A proline near the C-terminus, flanked by tyrosine and phenylalanine, marked this site on UPF0102 protein CMC80_04745 from a Flavobacteriaceae bacterium. Its loop, a helix and an exposed strand together formed the surface facing a 124-residue nanobody.

Target sequence: MNTTIRGRIGEGVAAESFQKQGFIILKRNYRFGRAEVDIIAQKGNILAIVEVKRRSNTYFGDPQSFVYKKQQRSLITAANHYVNSNHLDVNVRFDVVSIVGEQPKIDIQIIENAFYPFL

Starting nanobody: QVQLVESGGGLVQAGGSLRLSCAASGRTFSILSMGWFRQAPGKEREFVAAIFVNLGMRYYADSVKGRFTISRDNAKNTVYLQMNSLKPEDTAVYYCAATGDPLFSTDESDYDYWGQGTQVTVSS

Here is the predicted structure of the unmutated complex.
Amino acid sequence: MNTTIRGRIGEGVAAESFQKQGFIILKRNYRFGRAEVDIIAQKGNILAIVEVKRRSNTYFGDPQSFVYKKQQRSLITAANHYVNSNHLDVNVRFDVVSIVGEQPKIDIQIIENAFYPFL
Amino acid sequence: QVQLVESGGGLVQAGGSLRLSCAASGRTFSILSMGWFRQAPGKEREFVAAIFVNLGMRYYADSVKGRFTISRDNAKNTVYLQMNSLKPEDTAVYYCAATGDPLFSTDESDYDYWGQGTQVTVSS
């Protein structure tokens, strides 16, 4: 299975997991400038900006190490544009979905509030 | 340019509450976050709290967590600091600040716009 097909399967599994938690998937593969947001999902006044990361094993380090500051800046800029252009009154949360393994044994972990955009 | 105007300061007894307001005007679309700093007599200005005005993410200094709440009303371009359970140690001039940087900072040098300050005095 090539990397693009594995990526789409992982994002699909992640989207379904959010839907099971009561989120509505608003957008997938949203682009603004150089930033791409894998999943934008909403539940009530919570807007989850979700990145899907593939990992080689189940070991997880510091959650902040999943998203480097350069990507954090891009995600914040993209999220701000999305919220403004859609006139949303929400509280944004940045989540990471970590995917380990290959089909048929794909394991996912949702890390809510995976980074805090703090210098 | 952006102009920031604080209000709501005053004298209050320990254990009391105050609500500060910071109204932004001018080119406010360039602002990503707004926050509060404070300066007690003889001390350096210190970070209190900040909010991403559109995204709603909030951050608090440890000394105020659980007692202070930052919020916003984007229709009024205004940020609020609700200060509860006030202590004499909270006595300071409180400054509103704003930045267009997409990352948060507790360093005052990273903020582009400043208000004139409002005095909060907490008596024992």

All structures and binding effects were computed rather than measured, and may be mistaken. Numbering is sequential along each chain and follows no antibody scheme. At the start, CDR2 reached from the target's helix across to its V92 and P117, while CDR3 lay against target R73 and the terminal loop.

## Variant 1: N54S, L55D, L103W

In CDR2, N54 had hydrogen-bonded to target N80, and L55 had nestled among target A79, N80, V83 and V92. In CDR3, L103 had met target R73, P117 and L119. With all three replaced, recognition was predicted to deteriorate sharply. No reliable pose emerged. Placing a charged aspartate in a largely nonpolar hollow was one plausible cost.

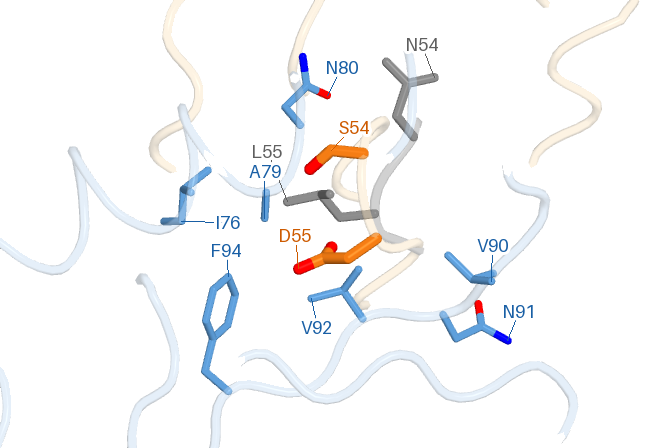
L55D and N54S are laid onto the earlier pose near target A79, N80 and V92, with old side chains gray, new ones orange and target residues blue. Only one of the repeated predictions is pictured each time, with dashes for its possible hydrogen bonds; a bond that most other predictions lack is treated as absent in the text.

## Variant 2: M57R, P102V, F104Y

M57 in CDR2 had rested on target F94 and P117. In CDR3, P102 had touched target R73 and I76, and F104 had run along the terminal loop. The variant was modelled as a far worse binder than the starting design and could not be placed with confidence. Charge on a hydrophobic patch or the loss of proline's rigidity may have contributed.

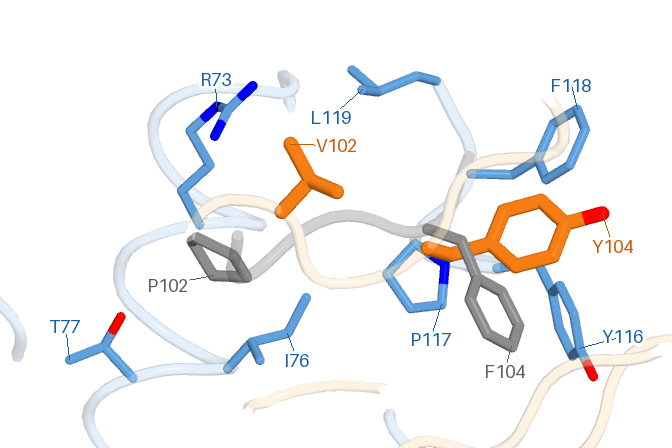
F104Y and P102V are laid onto the earlier pose near target R73, I76 and F118.

## Variant 3: L55I, G56W, L103W

L55 had sat between the target's helix and strand, G56 had grazed target V90 and N91, and L103 had spanned target R73 and the terminal loop. Where these changes were made, predicted affinity fell steeply. The pose was uncertain, so crowding by the tryptophans remained only a conjecture.

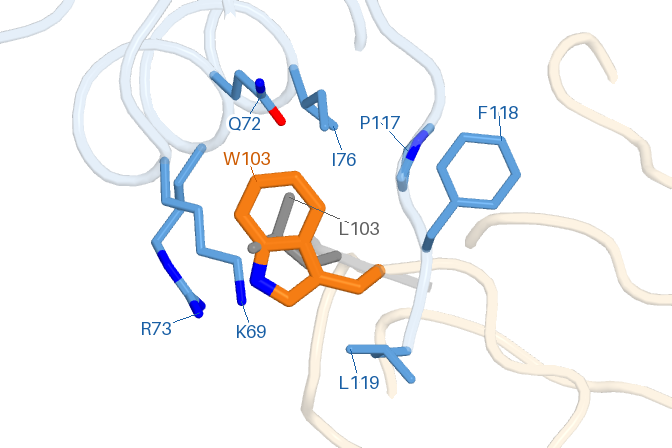
L103W is shown with target K69, R73, P117 and L119.

## Variant 4: N54F

Here the binder's N54, hydrogen-bonded to target N80, was changed alone. Computed binding was far weaker than that of the starting design. The phenylalanine only brushed target N80, V83, N84 and V90, and binder L32 also lost contact with N80. A ring unable to hydrogen-bond was apparently a poor substitute for a compact amide beside this polar part of the helix.

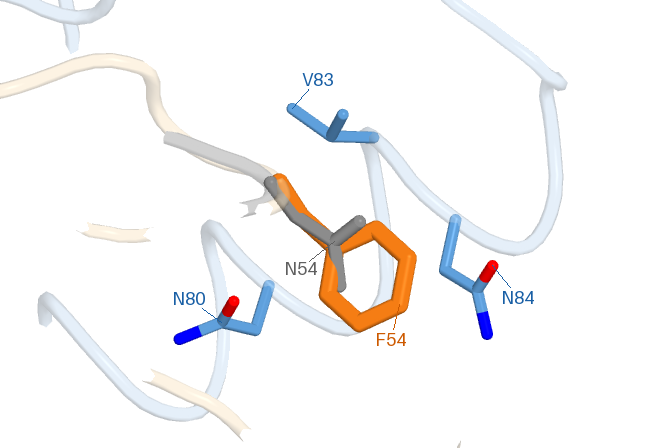
N54F is shown with target N80, V83 and N84.

## Variant 5: S33I, F52Y, R58T

S33 in CDR1 had made no lasting contact. In CDR2, F52 had leaned on target I76 and P117, and R58 had skimmed target N91. Together the changes were predicted to benefit binding, and this variant became the current lead.

Y52 kept the same partners, while I33 and T58 had no steady ones. Binder Y59 gained a hydrogen bond to the backbone of target P117 as binder F104 lost its own. The terminal loop may have been held more favorably, but no single change could be credited.

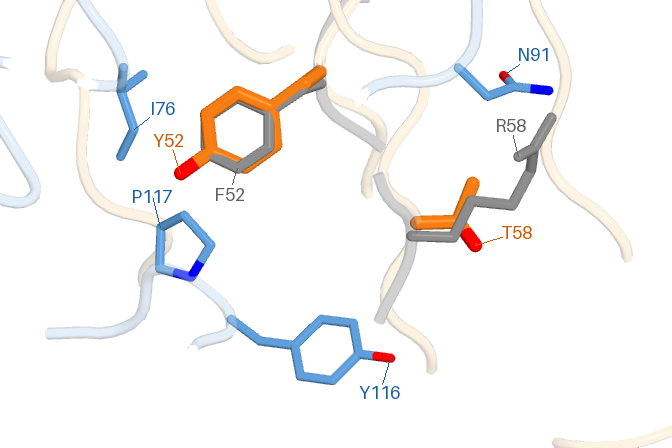
F52Y and R58T are shown with target I76, N91, Y116 and P117.

## Variant 6: L32Y

L32 in CDR1 had rested against target N80. In the prediction, tyrosine seemed to make little difference, and it was not kept. The ring also reached target I76, and binder N54 gained a hydrogen bond to target N84, but CDR3 lost contacts with target L119. These gains and losses may have cancelled.

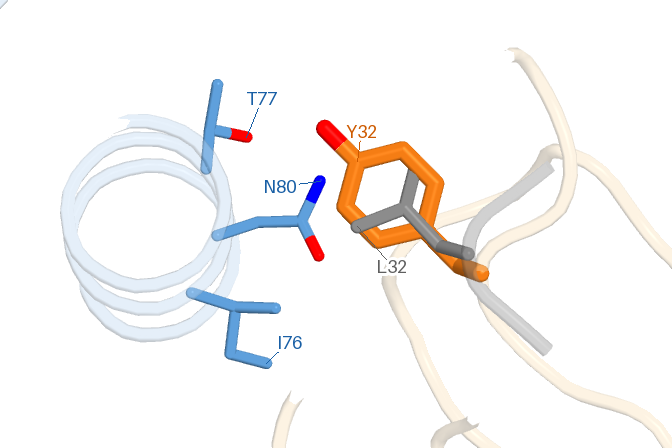
L32Y is shown with target I76, T77 and N80.

## Variant 7: E108S

E108 in CDR3 had no persistent partner on the target. With serine there, recognition was expected to continue essentially unaltered, and the current lead stood. The serine was equally unengaged, which suggested that this charge mattered little to the interface.

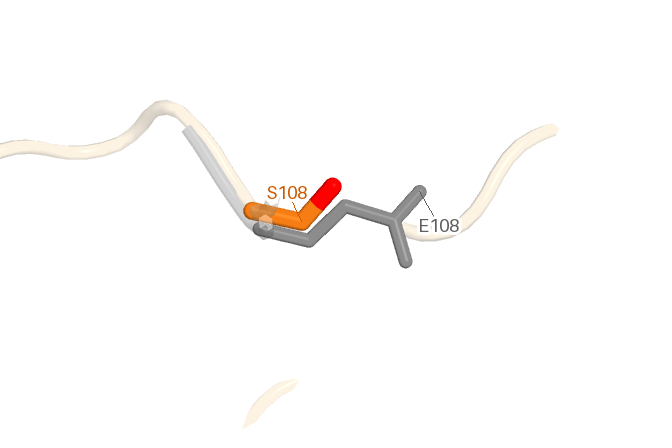
E108S is shown with no target residue close enough to draw.

## Variant 8: T106D

In the current lead, T106 of CDR3 had only grazed target F118. The aspartate variant was predicted to be a better binder and became the current lead. D106 settled against F118, and binder L103 gained contact with target K69. No new salt bridge appeared, so the benefit probably came from how CDR3 was seated.

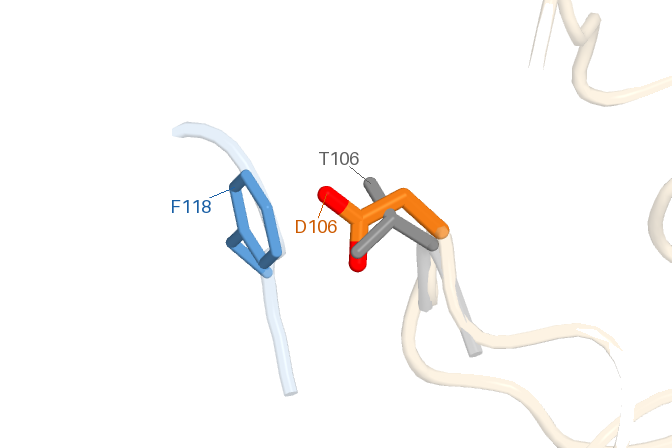
T106D is shown with target F118.

## Variant 9: M57F

The binder's M57 had lain across target F94, Y116 and P117. Where phenylalanine replaced it, modelled affinity dropped. The ring kept those partners and added target V92, while binder N54 met target V83 and N84. However, binder L55 lost V83 and binder L103 lost target K69. A rigid ring may have displaced neighbors that flexible methionine had accommodated.

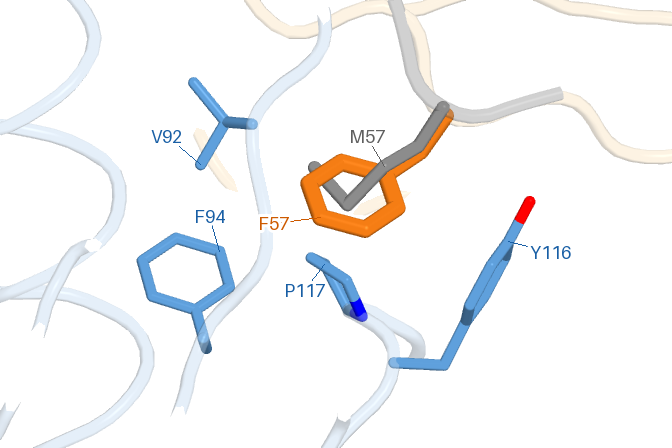
M57F is shown with target V92, F94, Y116 and P117.

## Variant 10: F29S

F29 in CDR1 had made no sustained contact with the target. Computed binding of the serine variant was on par with that of the current lead, which was retained. Serine made no steady contact either, consistent with a position outside the interface.

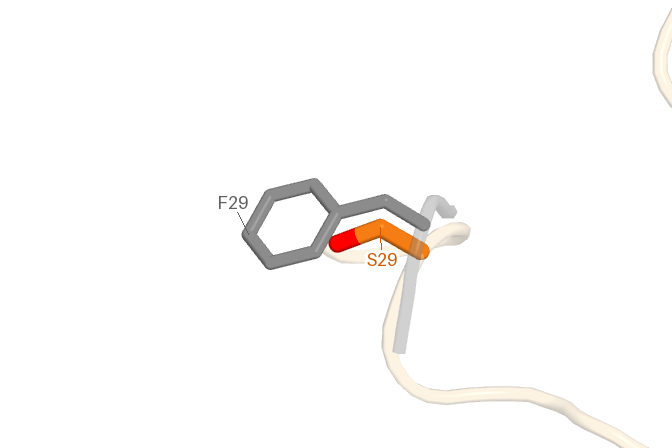
F29S is shown with no target residue near enough to draw.

## Variant 11: L55F, M57W, D110L

L55 had occupied the hollow beside target V83 and V92, M57 had covered target F94, Y116 and P117, and D110 in CDR3 had brushed target L119. Applied together, the changes were predicted to be detrimental to binding.

Both new rings reached target I76, and W57 hydrogen-bonded to the V92 backbone. Yet F55 lost V83, binder residues 57 to 59 lost Y116, and L110 found no stable partner. The added bulk probably shifted CDR2 out of its earlier fit.

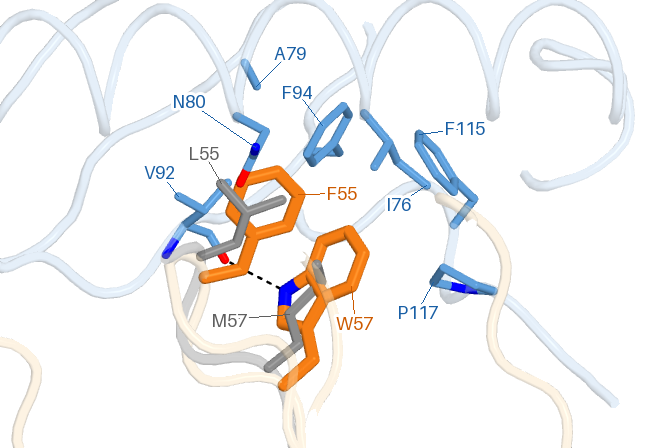
L55F and M57W are shown with target I76, N80, V92 and F94.

## Variant 12: D107T

D107 in CDR3 had formed no regular contact with the target. The change seemed to do nothing to predicted binding and was not carried forward. Threonine also went without a partner, suggesting that this position, unlike its neighbor D106, contributed little.

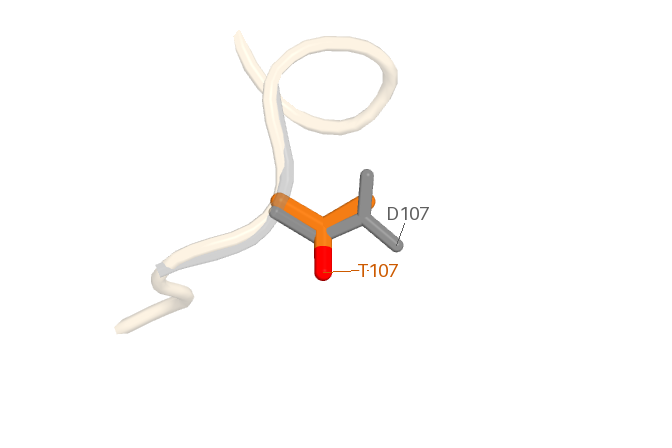
D107T is shown with no target residue within drawing range.

## Variant 13: N54D, Y59R, L103F

N54 had hydrogen-bonded to target N80, Y59 in CDR2 had held target Y116 and P117, and L103 had touched target K69, R73 and L119. With these changes, recognition was expected to deteriorate greatly.

D54 bonded to target N84 instead, and R59 moved to target F118, giving up the hydrogen bond to the P117 backbone. F103 touched more of the helix and terminal loop, but binder D101 lost its salt bridge with R73. Broader packing apparently could not repay the disrupted polar pairings.

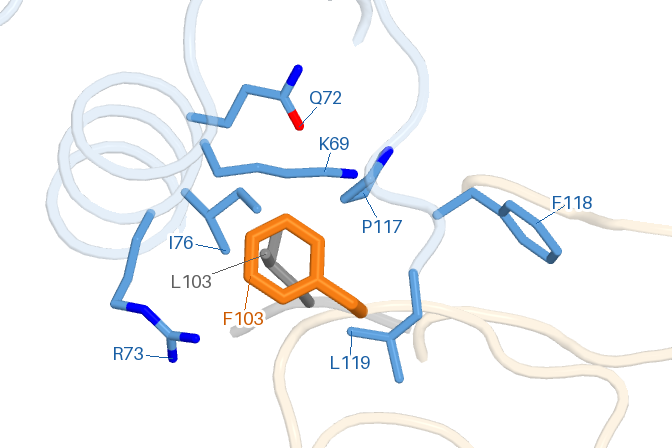
L103F is shown with target K69, Q72, R73, I76 and L119.

## Variant 14: L32H, Y59L, D110W

L32 had met target N80, Y59 had lain against target Y116 and P117, and D110 had skimmed target L119. The variant was modelled as a far worse binder than the current lead.

H32 kept N80 and W110 rested on L119, whereas L59 shifted to target F118 and lacked the hydroxyl for bonding to the P117 backbone. Loss of the tyrosine was the likeliest cause, although it was not tested alone.

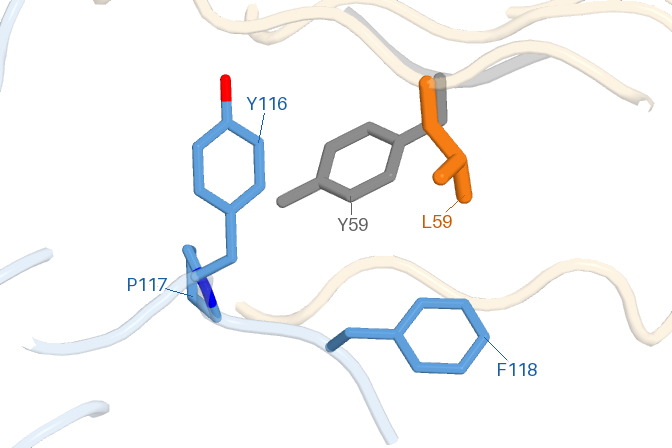
Y59L is shown with target Y116, P117 and F118.

## Variant 15: D110Y

The binder's D110, in glancing contact with target L119, was next changed by itself. Predicted affinity was preserved, and the current lead stayed. Tyrosine lay more fully against L119, but this contact at the rim evidently added little.

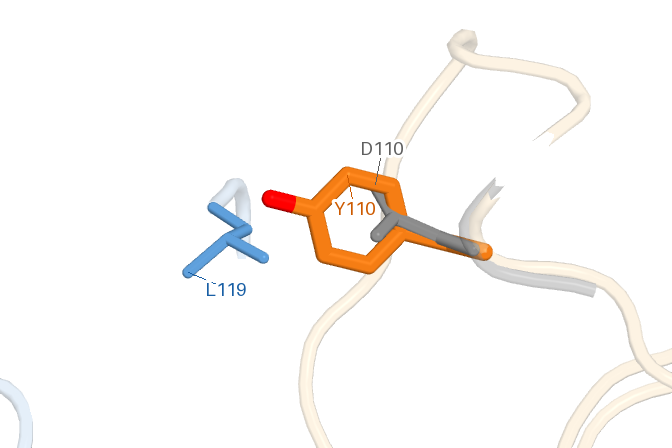
D110Y is shown with target L119.

## Variant 16: L32F

The binder's L32 had touched the target's helix at N80. Computed binding of the phenylalanine variant roughly matched that of the current lead, so leucine remained. The ring extended to target I76 and T77. As with tyrosine, covering more of the helix brought no clear advantage, and the contacts did not explain why.

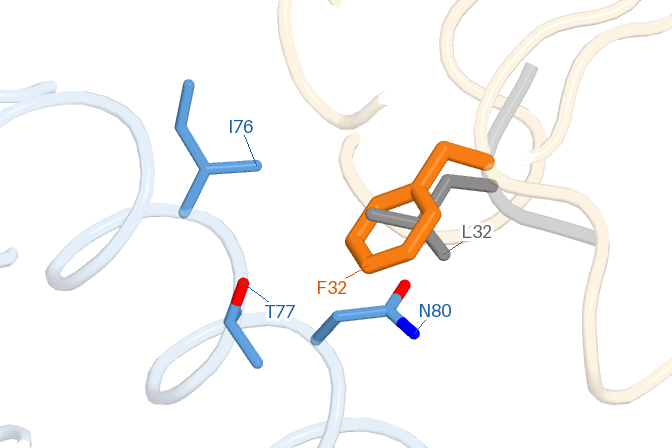
L32F is shown with target I76, T77 and N80.

## Variant 17: P102L, L103I, F104W

In CDR3, P102 had met target R73 and I76, and L103 target K69, R73 and L119. F104 had rested on target F118 and shared a backbone hydrogen bond with L119. The combination was predicted to be severely detrimental to binding.

L102 slid to target T77, I103 kept only R73, and W104 scarcely reached the terminal loop. Binder D101 also lost its salt bridge. Replacing consecutive residues, including a rigid proline, probably reshaped CDR3.

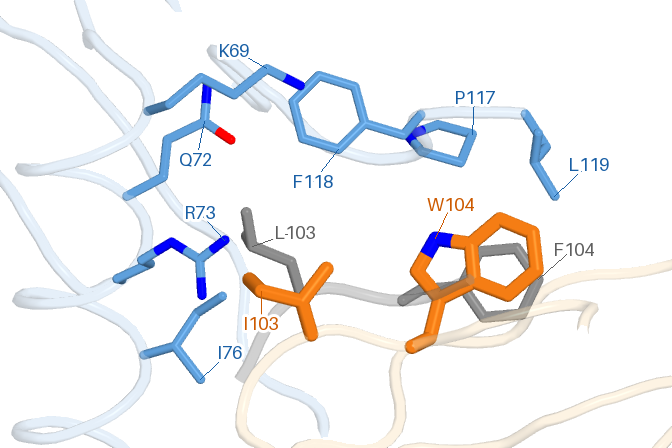
L103I and F104W are shown with target K69, R73, F118 and L119.

## The final design

The best design overall was variant 8, which carried S33I, F52Y, R58T and T106D. It was predicted to bind far better than the starting nanobody, with a confidently modelled interface.

Final sequence: QVQLVESGGGLVQAGGSLRLSCAASGRTFSILIMGWFRQAPGKEREFVAAIYVNLGMTYYADSVKGRFTISRDNAKNTVYLQMNSLKPEDTAVYYCAATGDPLFSDDESDYDYWGQGTQVTVSS

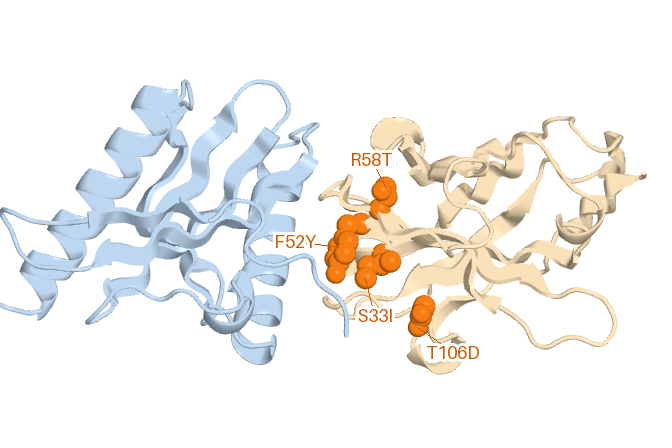
The whole final complex is shown with the target pale blue, the binder pale orange and the side chains from S33I, F52Y, R58T and T106D as orange spheres.

In CDR2, the predictions favored a compact amide at 54 for target N80, leucine at 55 between helix and strand with its backbone bonded to target V92, and flexible methionine at 57 over target F94. Tyrosines at 52 and 59 flanked target P117, with Y59 bonding to its backbone. In CDR3, they favored an acid at 101 opposite target R73, proline and leucine at 102 and 103 against the helix, and phenylalanine at 104 and aspartate at 106 against target F118. Of these preferences, only those at 54, 57 and 106 rested on single changes.

The predictions disfavored phenylalanine at binder positions 54 and 57, along with every combination that replaced L55, Y59 or residues 102 to 104. Single changes at 29, 32, 107, 108 and 110 offered little either way. Larger rings often touched more of the target without improving predicted binding, so the pattern favored side chains that fitted the existing space and preserved the polar pairings around it.